The starting design is a 65-residue minibinder of four helices, modelled against the AP complex subunit sigma. The structures and binding effects described here all come from computation, and none is an experimental finding.

Target: MIDAVLVMNTQGKPRLAKFYKSLSPVKQQEIVRKVYTGLSSRAEHFCNFVEADEIFGAGTKLVYKHFATLYFVFVIDSGESELGILDLIQVFVETLDSIFKNVCELDIVFNFNKVNTVLDEIVMGGQVVETNSTEIVKSVQEIFK

Starting design: MEEILESLGMTEEQFDELIRQVAELAKSEEDAYEFARYLAILVGDIELAEFLYEMIERARRELQQ

Modelled complex:
């Protein structure tokens, strides 16, 4: 299961935040800070995931990729494949780049409704429901035509 | 206000346009509040949700004119 998806800049400011568990806004804010702390303390050469992290409970992990000035972060439990999630991050970024042409921080914040719709076409209730970038783009375009 | 603009990486003109667009998207007061909470998370200060909500609702009322 995917517990959360975050997009963050290098200063730890979230540009997108989606939680697939029912959490208070205060807890959501706390989790954003904890995720950034976990990312910023890692050695750059390890890998694209953080060792078992206590942010959402035992056995959860952060899987992330860095694109330009942004970190795309998925918080997952043991039911998800780390390598599968890395591929999914690539799909998400490719989809955003197809829609926004060289997507940047401002695009994600300013167009958050469309960006969240893209994410909803990929992940629903913490479950992966689509991995084909072409199908995702078509679905999003149909919604916003 | 300046803290919100810096947190979002926006000019005042961009932020005013964002609020106007959010006001058009919000189908109800509940919708407006949920958008306000989301933006407050991005700003990093959930206490600003009420302020953002009032801005969105003000814009929604103006659109109905």
């Amino acid at each position: 299961m995917i517990d959360a998806v975050l997009v963050m800049n290098t200063q730890g400011k979230p540009r997108l935040a989606k939680f697939y568990k029912s959490l208070s806004p205060v807890k959501q804010q706390e989790i954003v800070r904890k995720v950034y702390t976990g990312l910023s303390s890692r050695a750059e050469h390890f890998c694209n995931f953080v060792e078992a992290d206590e942010i959402f409970g035992a056995g959860t992990k952060l899987v992330y990729k860095h694109f330009a000035t942004l970190y795309f972060v998925f918080v997952i439990d043991s039911g998800e494949s780390e390598l599968g999630i890395l591929d999914l991050i690539q799909v998400f970024v490719e989809t955003l780049d197809s829609i926004f042409k060289n997507v940047c921080e401002l695009d994600i914040v300013f167009n958050f409704n469309k960006v969240n719709t893209v994410l909803d076409e990929i992940v629903m209730g913490g479950q992966v429901v689509e991995t084909n970038s072409t199908e995702i783009v078509k679905s999003v375009q149909e919604i916003f035509k | 206000m300046e803290e919100i603009l810096e947190s979002l990486g926006m000019t005042e003109e961009q932020f005013d346009e964002l609020i106007r667009q959010v006001a058009e998207l919000a189908k109800s007061e509940e919708d407006a509040y949920e958008f306000a909470r989301y933006l407050a998370i991005l700003v990093g200060d959930i206490e600003l949700a009420e302020f953002l909500y009032e801005m969105i609702e003000r814009a929604r009322r103006e659109l109905q004119q």

The binder's second helix lies along target F110 and F112. Its third reaches from target F112 across P14 to A17 and on to P25, Q28 and Q29, with binder Y38 hydrogen-bonding to target N116. Each variant is built on the best design so far, the template, and compared with it.

Problem: Binder Y38 touches target A17 and F112 and bonds to N116, binder L39 meets target F112, and binder I46 meets target P25 and Q29. How does predicted binding shift with Y38V, L39A and I46M?

Solution: It shifts sharply downward, and the binder finds no reliable placement. Shrinking both neighbours of target F112 probably leaves that ring poorly covered, though the mutations cannot be judged separately.

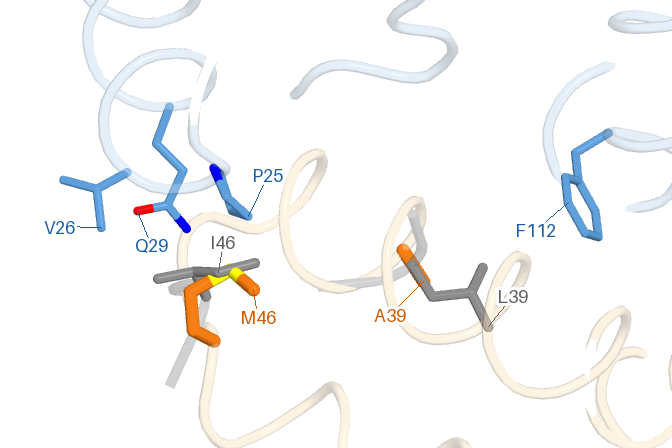
I46M and L39A near target P25, V26, Q29 and F112, with old side chains gray, new ones orange and target residues blue. Here and below, any dashes link polar atoms that lie close in one sampled model; the description keeps to bonds found in a majority of the models.

Problem: Binder E17 rests against target F110, and binder I41 against target Q28 and Q29. Will E17D with I41K let the binder engage more strongly in the model?

Solution: No, far less strongly, with no dependable position. Aspartate is shorter and less suited to a helix, while lysine brings charge into a nonpolar contact; either could matter.

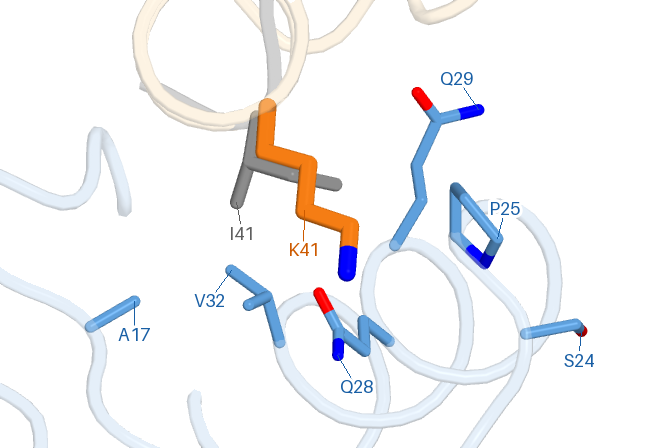
I41K, laid onto the template's pose, near target P25, Q28, Q29 and V32.

Problem: Binder L39 contacts target F112; binder I46 contacts target P25 and bonds through the backbone to Q29. Does the L39R, I46R variant retain, exceed or fall short of the template's predicted binding?

Solution: It falls far short, and its placement is uncertain. Charged arginines are plausibly costly where hydrocarbon side chains met the target.

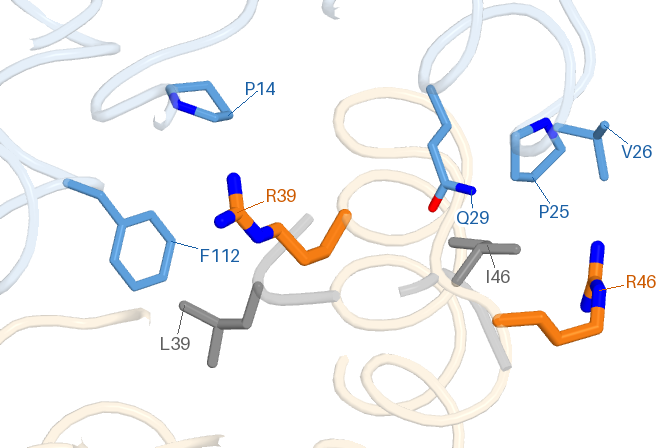
L39R and I46R, laid onto the template's pose, near target P25, Q29 and F112.

Problem: Binder L18 touches target F110 and F112, and binder V22 touches target F112. Is the L18M, V22T variant predicted to outperform the template?

Solution: Yes, it outperforms it and becomes the template. Both positions keep their partners, while binder L8 now reaches target V109 and binder Q14 reaches target L106. Flexible methionine and valine-sized threonine may let the helices settle closer around the aromatic rings.

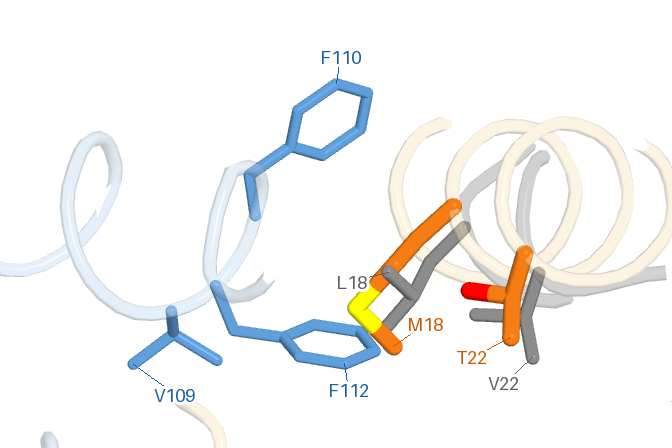
L18M and V22T beside target V109, F110 and F112.

Problem: Binder L8 leans on target V109, and binder R37 on target P25. Does the L8Q, R37M variant gain or lose predicted affinity?

Solution: It loses a great deal, and no convincing complex forms. Polar glutamine seems a poor partner for valine, but R37M may contribute too.

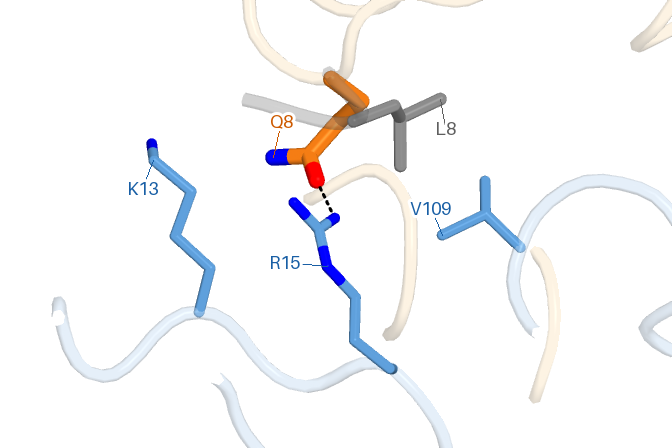
L8Q near target K13, R15 and V109.

Problem: Binder Q21 meets target F110, binder R37 meets target P25, and binder Y38 spans target A17, F112 and N116. Briefly: Q21G, R37V, Y38N and predicted binding?

Solution: They impair it greatly. Binder G21 only grazes target N113, while V37 keeps its partner. Binder N38 bonds to the backbone of target A17 but gives up F112 and N116. Despite new contacts elsewhere, the binder also loses target R15 and L106. A new hydrogen bond apparently cannot repay so much lost packing.

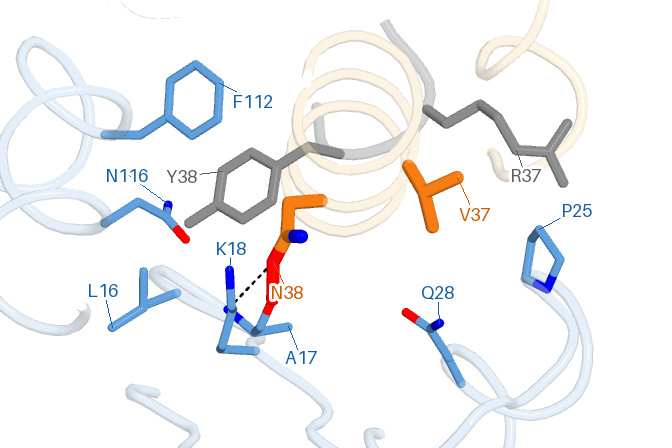
Y38N and R37V near target A17, P25, F112 and N116.

Problem: Binder T22 touches target F112, binder Y38 bonds to target N116, and binder I41 touches target Q29. Which way does modelled binding move with T22P, Y38F and I41V?

Solution: Steeply downward, leaving the pose unresolved. Proline may disrupt the second helix, phenylalanine lacks tyrosine's hydrogen-bonding hydroxyl, and valine shortens a contact.

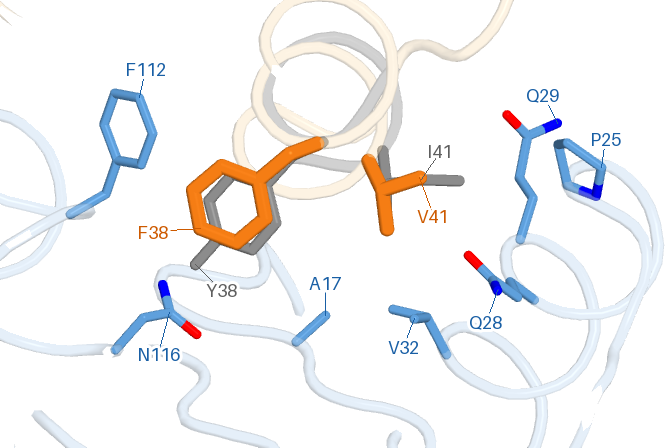
Y38F and I41V, laid onto the template's pose, near target A17, Q29, F112 and N116.

Problem: Binder L8 meets target V109, binder Y38 meets target A17, F112 and N116, and binder L42 covers target P14, R15 and L16. Are L8E, Y38W and L42V expected to strengthen engagement?

Solution: No, they weaken it greatly, and the model cannot place the binder reliably. Charge beside a valine, a bulkier ring and a shorter reach to the target's strand are all plausible causes.

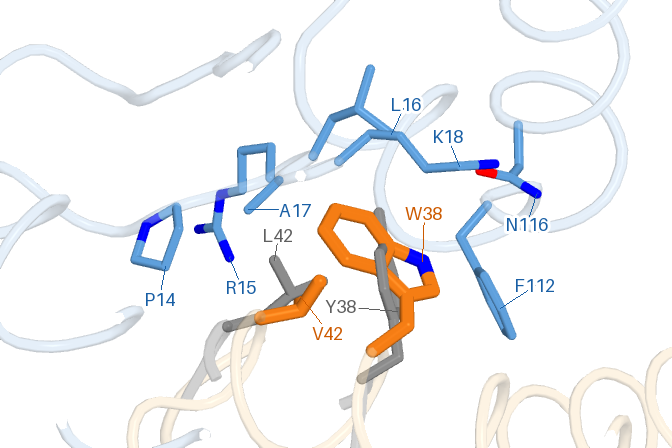
Y38W and L42V near target P14, R15, L16, F112 and N116.

Problem: Binder F35 touches target F112, binder R37 touches target P25, and binder F51 has no consistent target contact. Does the F35D, R37E, F51E variant match, exceed or trail the template's computed binding?

Solution: It exceeds it and becomes the template. Binder D35 still meets target F112, E37 only brushes target P25, and E51 stays clear. Binder D45 regains a backbone hydrogen bond to target Q29. These contacts explain little; added negative charge might suit the target's nearby lysines and arginines.

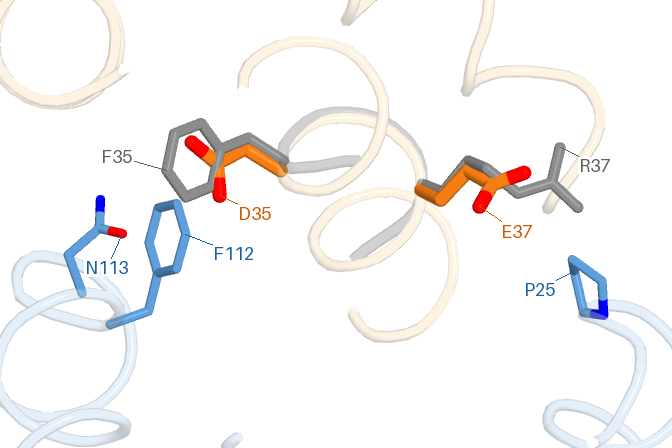
F35D and R37E near target P25, F112 and N113.

Problem: Binder L8 contacts target V109, binder L25 contacts target N113 and F144, and binder Y38 bonds to target N116. Does the L8K, L25A, Y38F variant outperform the template in the prediction?

Solution: No, it underperforms by a wide margin, without a trustworthy pose. Losing two leucines and the tyrosine hydroxyl probably weakens separate parts of the interface together.

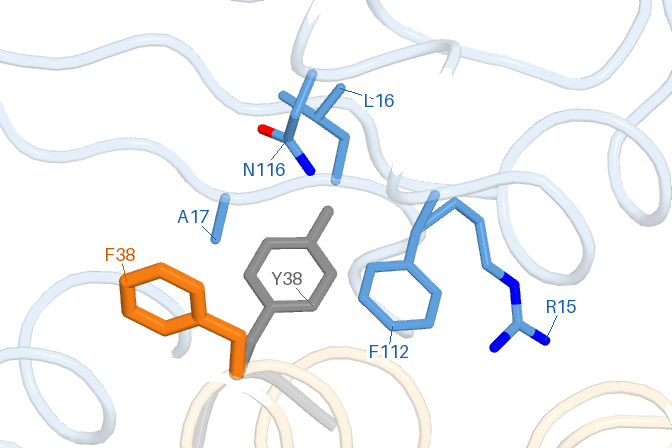
Y38F, laid onto the template's pose, near target A17, F112 and N116.

Problem: Binder L8 sits against target V109, and binder Y38 against target A17, F112 and N116. Is predicted affinity gained or lost with L8Q and Y38H?

Solution: Much is lost, and the placement is again doubtful. Histidine may be too short to reproduce tyrosine's bond, although L8Q also appears in an earlier variant with a large drop.

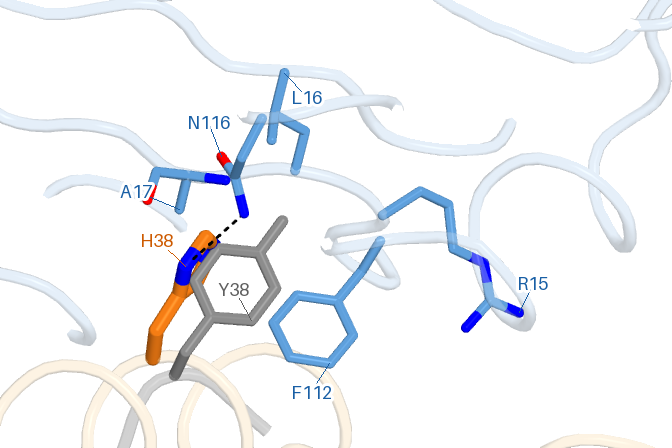
Y38H near target A17, F112 and N116.

Problem: Binder Q14 skims target L106 and F110, while binder D35 and L39 touch target F112. In short: Q14N, D35Y, L39I and modelled binding?

Solution: No appreciable effect, so the template stays. Binder N14 settles against target F110, and binder Y35 and I39 keep target F112. Contacts appear with target V109, P25 and Q28, while binder Y38 packs less against target N116. Position 35 seems permissive, and isoleucine preserves the nonpolar character of position 39.

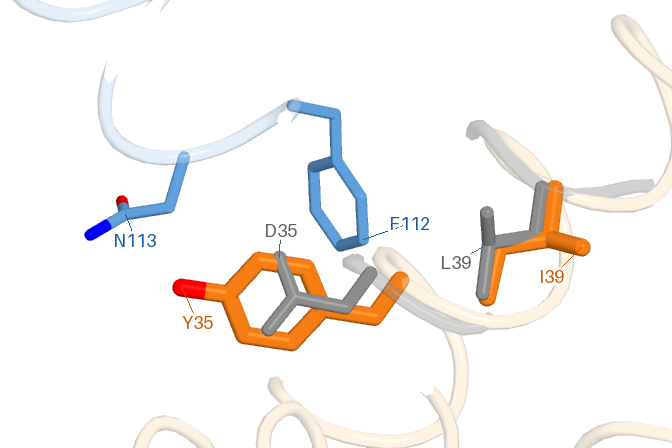
D35Y and L39I beside target F112 and N113.

Problem: Binder Q21 lies against target F110, and binder D45 makes a backbone hydrogen bond to target Q29. How does predicted binding respond to Q21E and D45K?

Solution: It shifts downward. Binder E21 keeps target F110, but K45 loses the bond and scarcely reaches target Q29. Binder Y38 adds a bond to the backbone of target A17. The charge reversal may unsettle the loop, or glutamate may be unwelcome beside the ring.

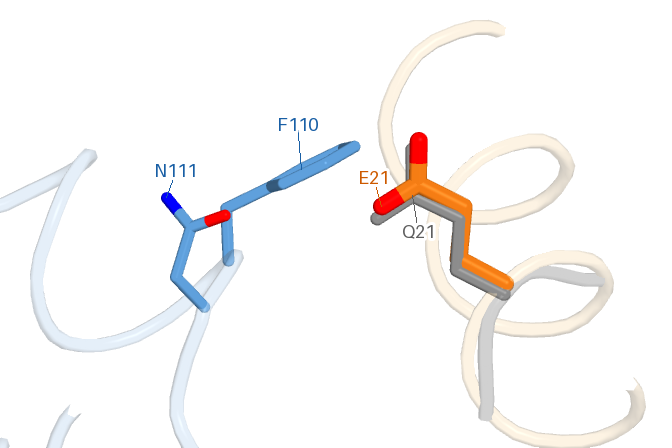
Q21E beside target F110 and N111.

Problem: Binder A40 makes no lasting target contact, and binder L42 lies over target P14, R15 and L16. Will A40E with L42F give stronger computed engagement?

Solution: No, much weaker, with no settled binding position. Phenylalanine may not fit the space leucine fills, or glutamate may disturb the binder's own fold.

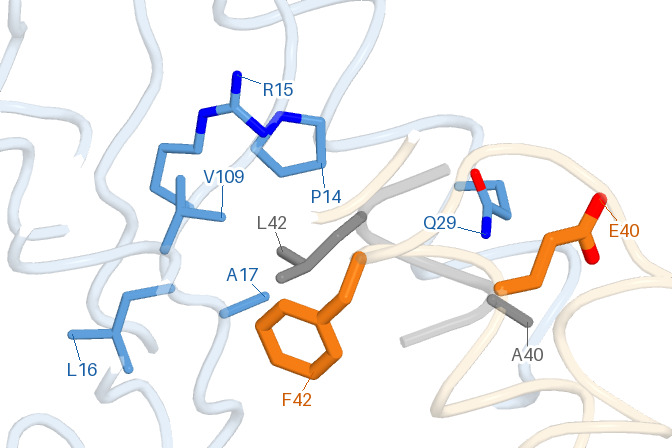
L42F and A40E near target P14, R15, L16 and A17.

Problem: Binder S7 bonds through the backbone to target R15, binder M18 touches target F110 and F112, and binder L48 has no regular target partner. Does the S7A, M18F, L48Y variant retain, exceed or fall short of the template's predicted binding?

Solution: It roughly retains it, and the template stands. Binder A7 keeps the bond, F18 touches both rings, and Y48 stays out of contact. Binder Q21 gains a bond to the backbone of target F110, perhaps offsetting binder M10's loss of target V109 and binder D45's lost bond.

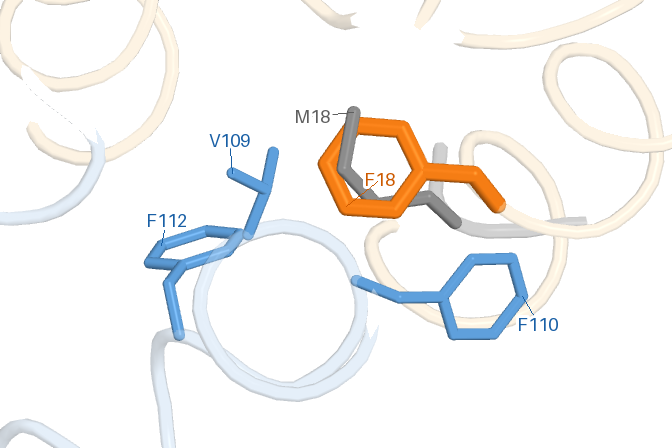
M18F beside target V109, F110 and F112.

Problem: Binder M18 meets target F110 and F112, and binder T22 meets target F112. Does the M18L, T22V variant, which restores the starting residues there, outperform the template in the model?

Solution: No, it underperforms. Both positions keep their partners, but binder L8 loses target V109, and binder Y38 packs less against target N116 while bonding to the backbone of target A17. This supports the idea that the methionine and threonine pair helps seat the rest of the binder.

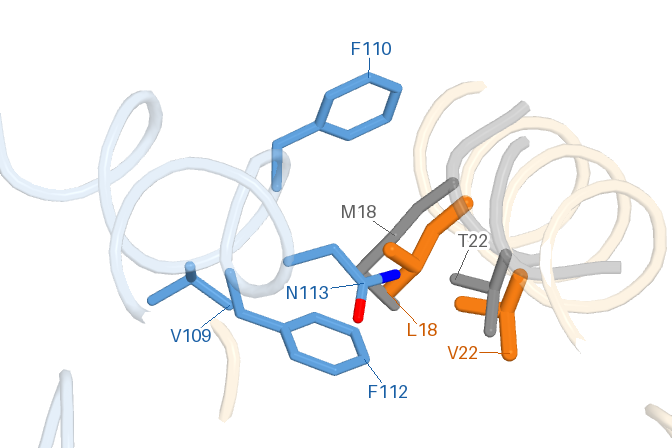
M18L and T22V near target V109, F110 and F112.

Problem: Binder L8 touches target V109, and binder E17 touches target F110. Does the L8I, E17P variant gain or lose predicted affinity?

Solution: It loses affinity. Both positions keep their partners, binder I8 adds a backbone bond to target R15, and binder Q21 bonds to target F110 and N111. However, binder M18 trades target F112 for V109, perhaps because proline distorts the second helix.

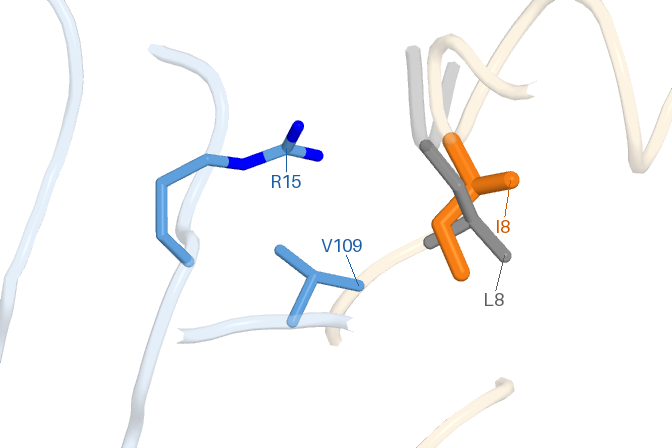
L8I beside target R15 and V109.

Problem: Binder Y38 contacts target A17, F112 and N116, binder I41 contacts target P25 and Q29, and binder I46 contacts target P25 and bonds to Q29. Briefly: Y38K, I41S, I46W and expected binding?

Solution: They impair it. Binder K38 still touches target F112 and N116 but makes no hydrogen bond, and S41 only skims target P14 and A17. Binder W46 spreads over target P25, V26 and Q29, while binder L42 leaves target P14 and L16 for F112. The broader tryptophan contact apparently cannot offset the loosened third helix.

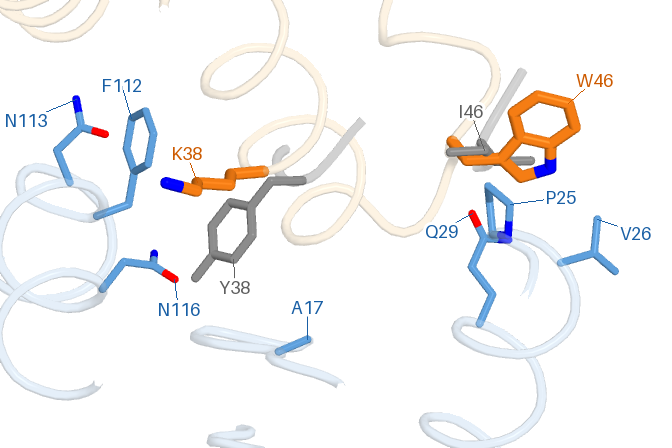
Y38K and I46W near target P25, V26, Q29, F112 and N116.

The best design overall carries L18M, V22T, F35D, R37E and F51E. It is predicted to bind far better than the start, with a confidently modelled interface.

Final design: MEEILESLGMTEEQFDEMIRQTAELAKSEEDAYEDAEYLAILVGDIELAEELYEMIERARRELQQ

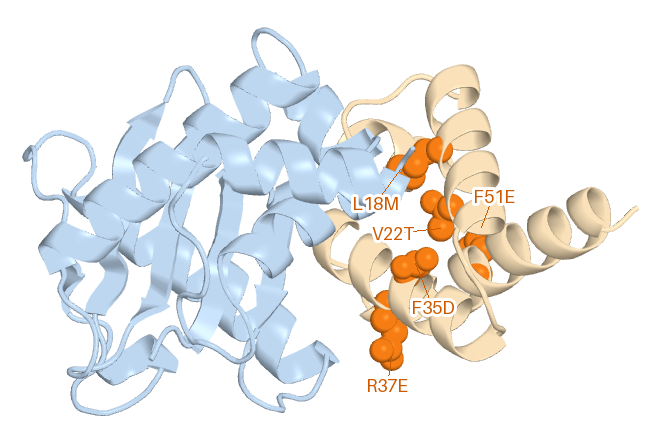
The whole final complex, with the target pale blue, the binder pale orange and side chains that differ from the start as orange spheres.

Because mutations always come in groups, the preferences of individual positions are inferences. The predictions favor a largely nonpolar cover for target V109, F110 and F112, supplied by binder L8, M10, M18, T22 and L39. Methionine and threonine are preferred as a pair at binder 18 and 22, while phenylalanine at 18 and isoleucine at 39 appear tolerated.

They also favor binder Y38, whose ring and hydroxyl link target A17, F112 and N116; every variant replacing it fares worse. Binder L42 suits target P14 to L16, and binder I41 and I46 suit target P25 and Q29. Backbone hydrogen bonds to target R15 and Q29 hold the edges, and acidic residues are favored as a set at binder 35, 37 and 51.

The predictions argue against polar or charged residues at binder 8 and 41, a very small or charged one at 39, resizing L42, reversing the charge of D45, and proline or glycine in the second helix.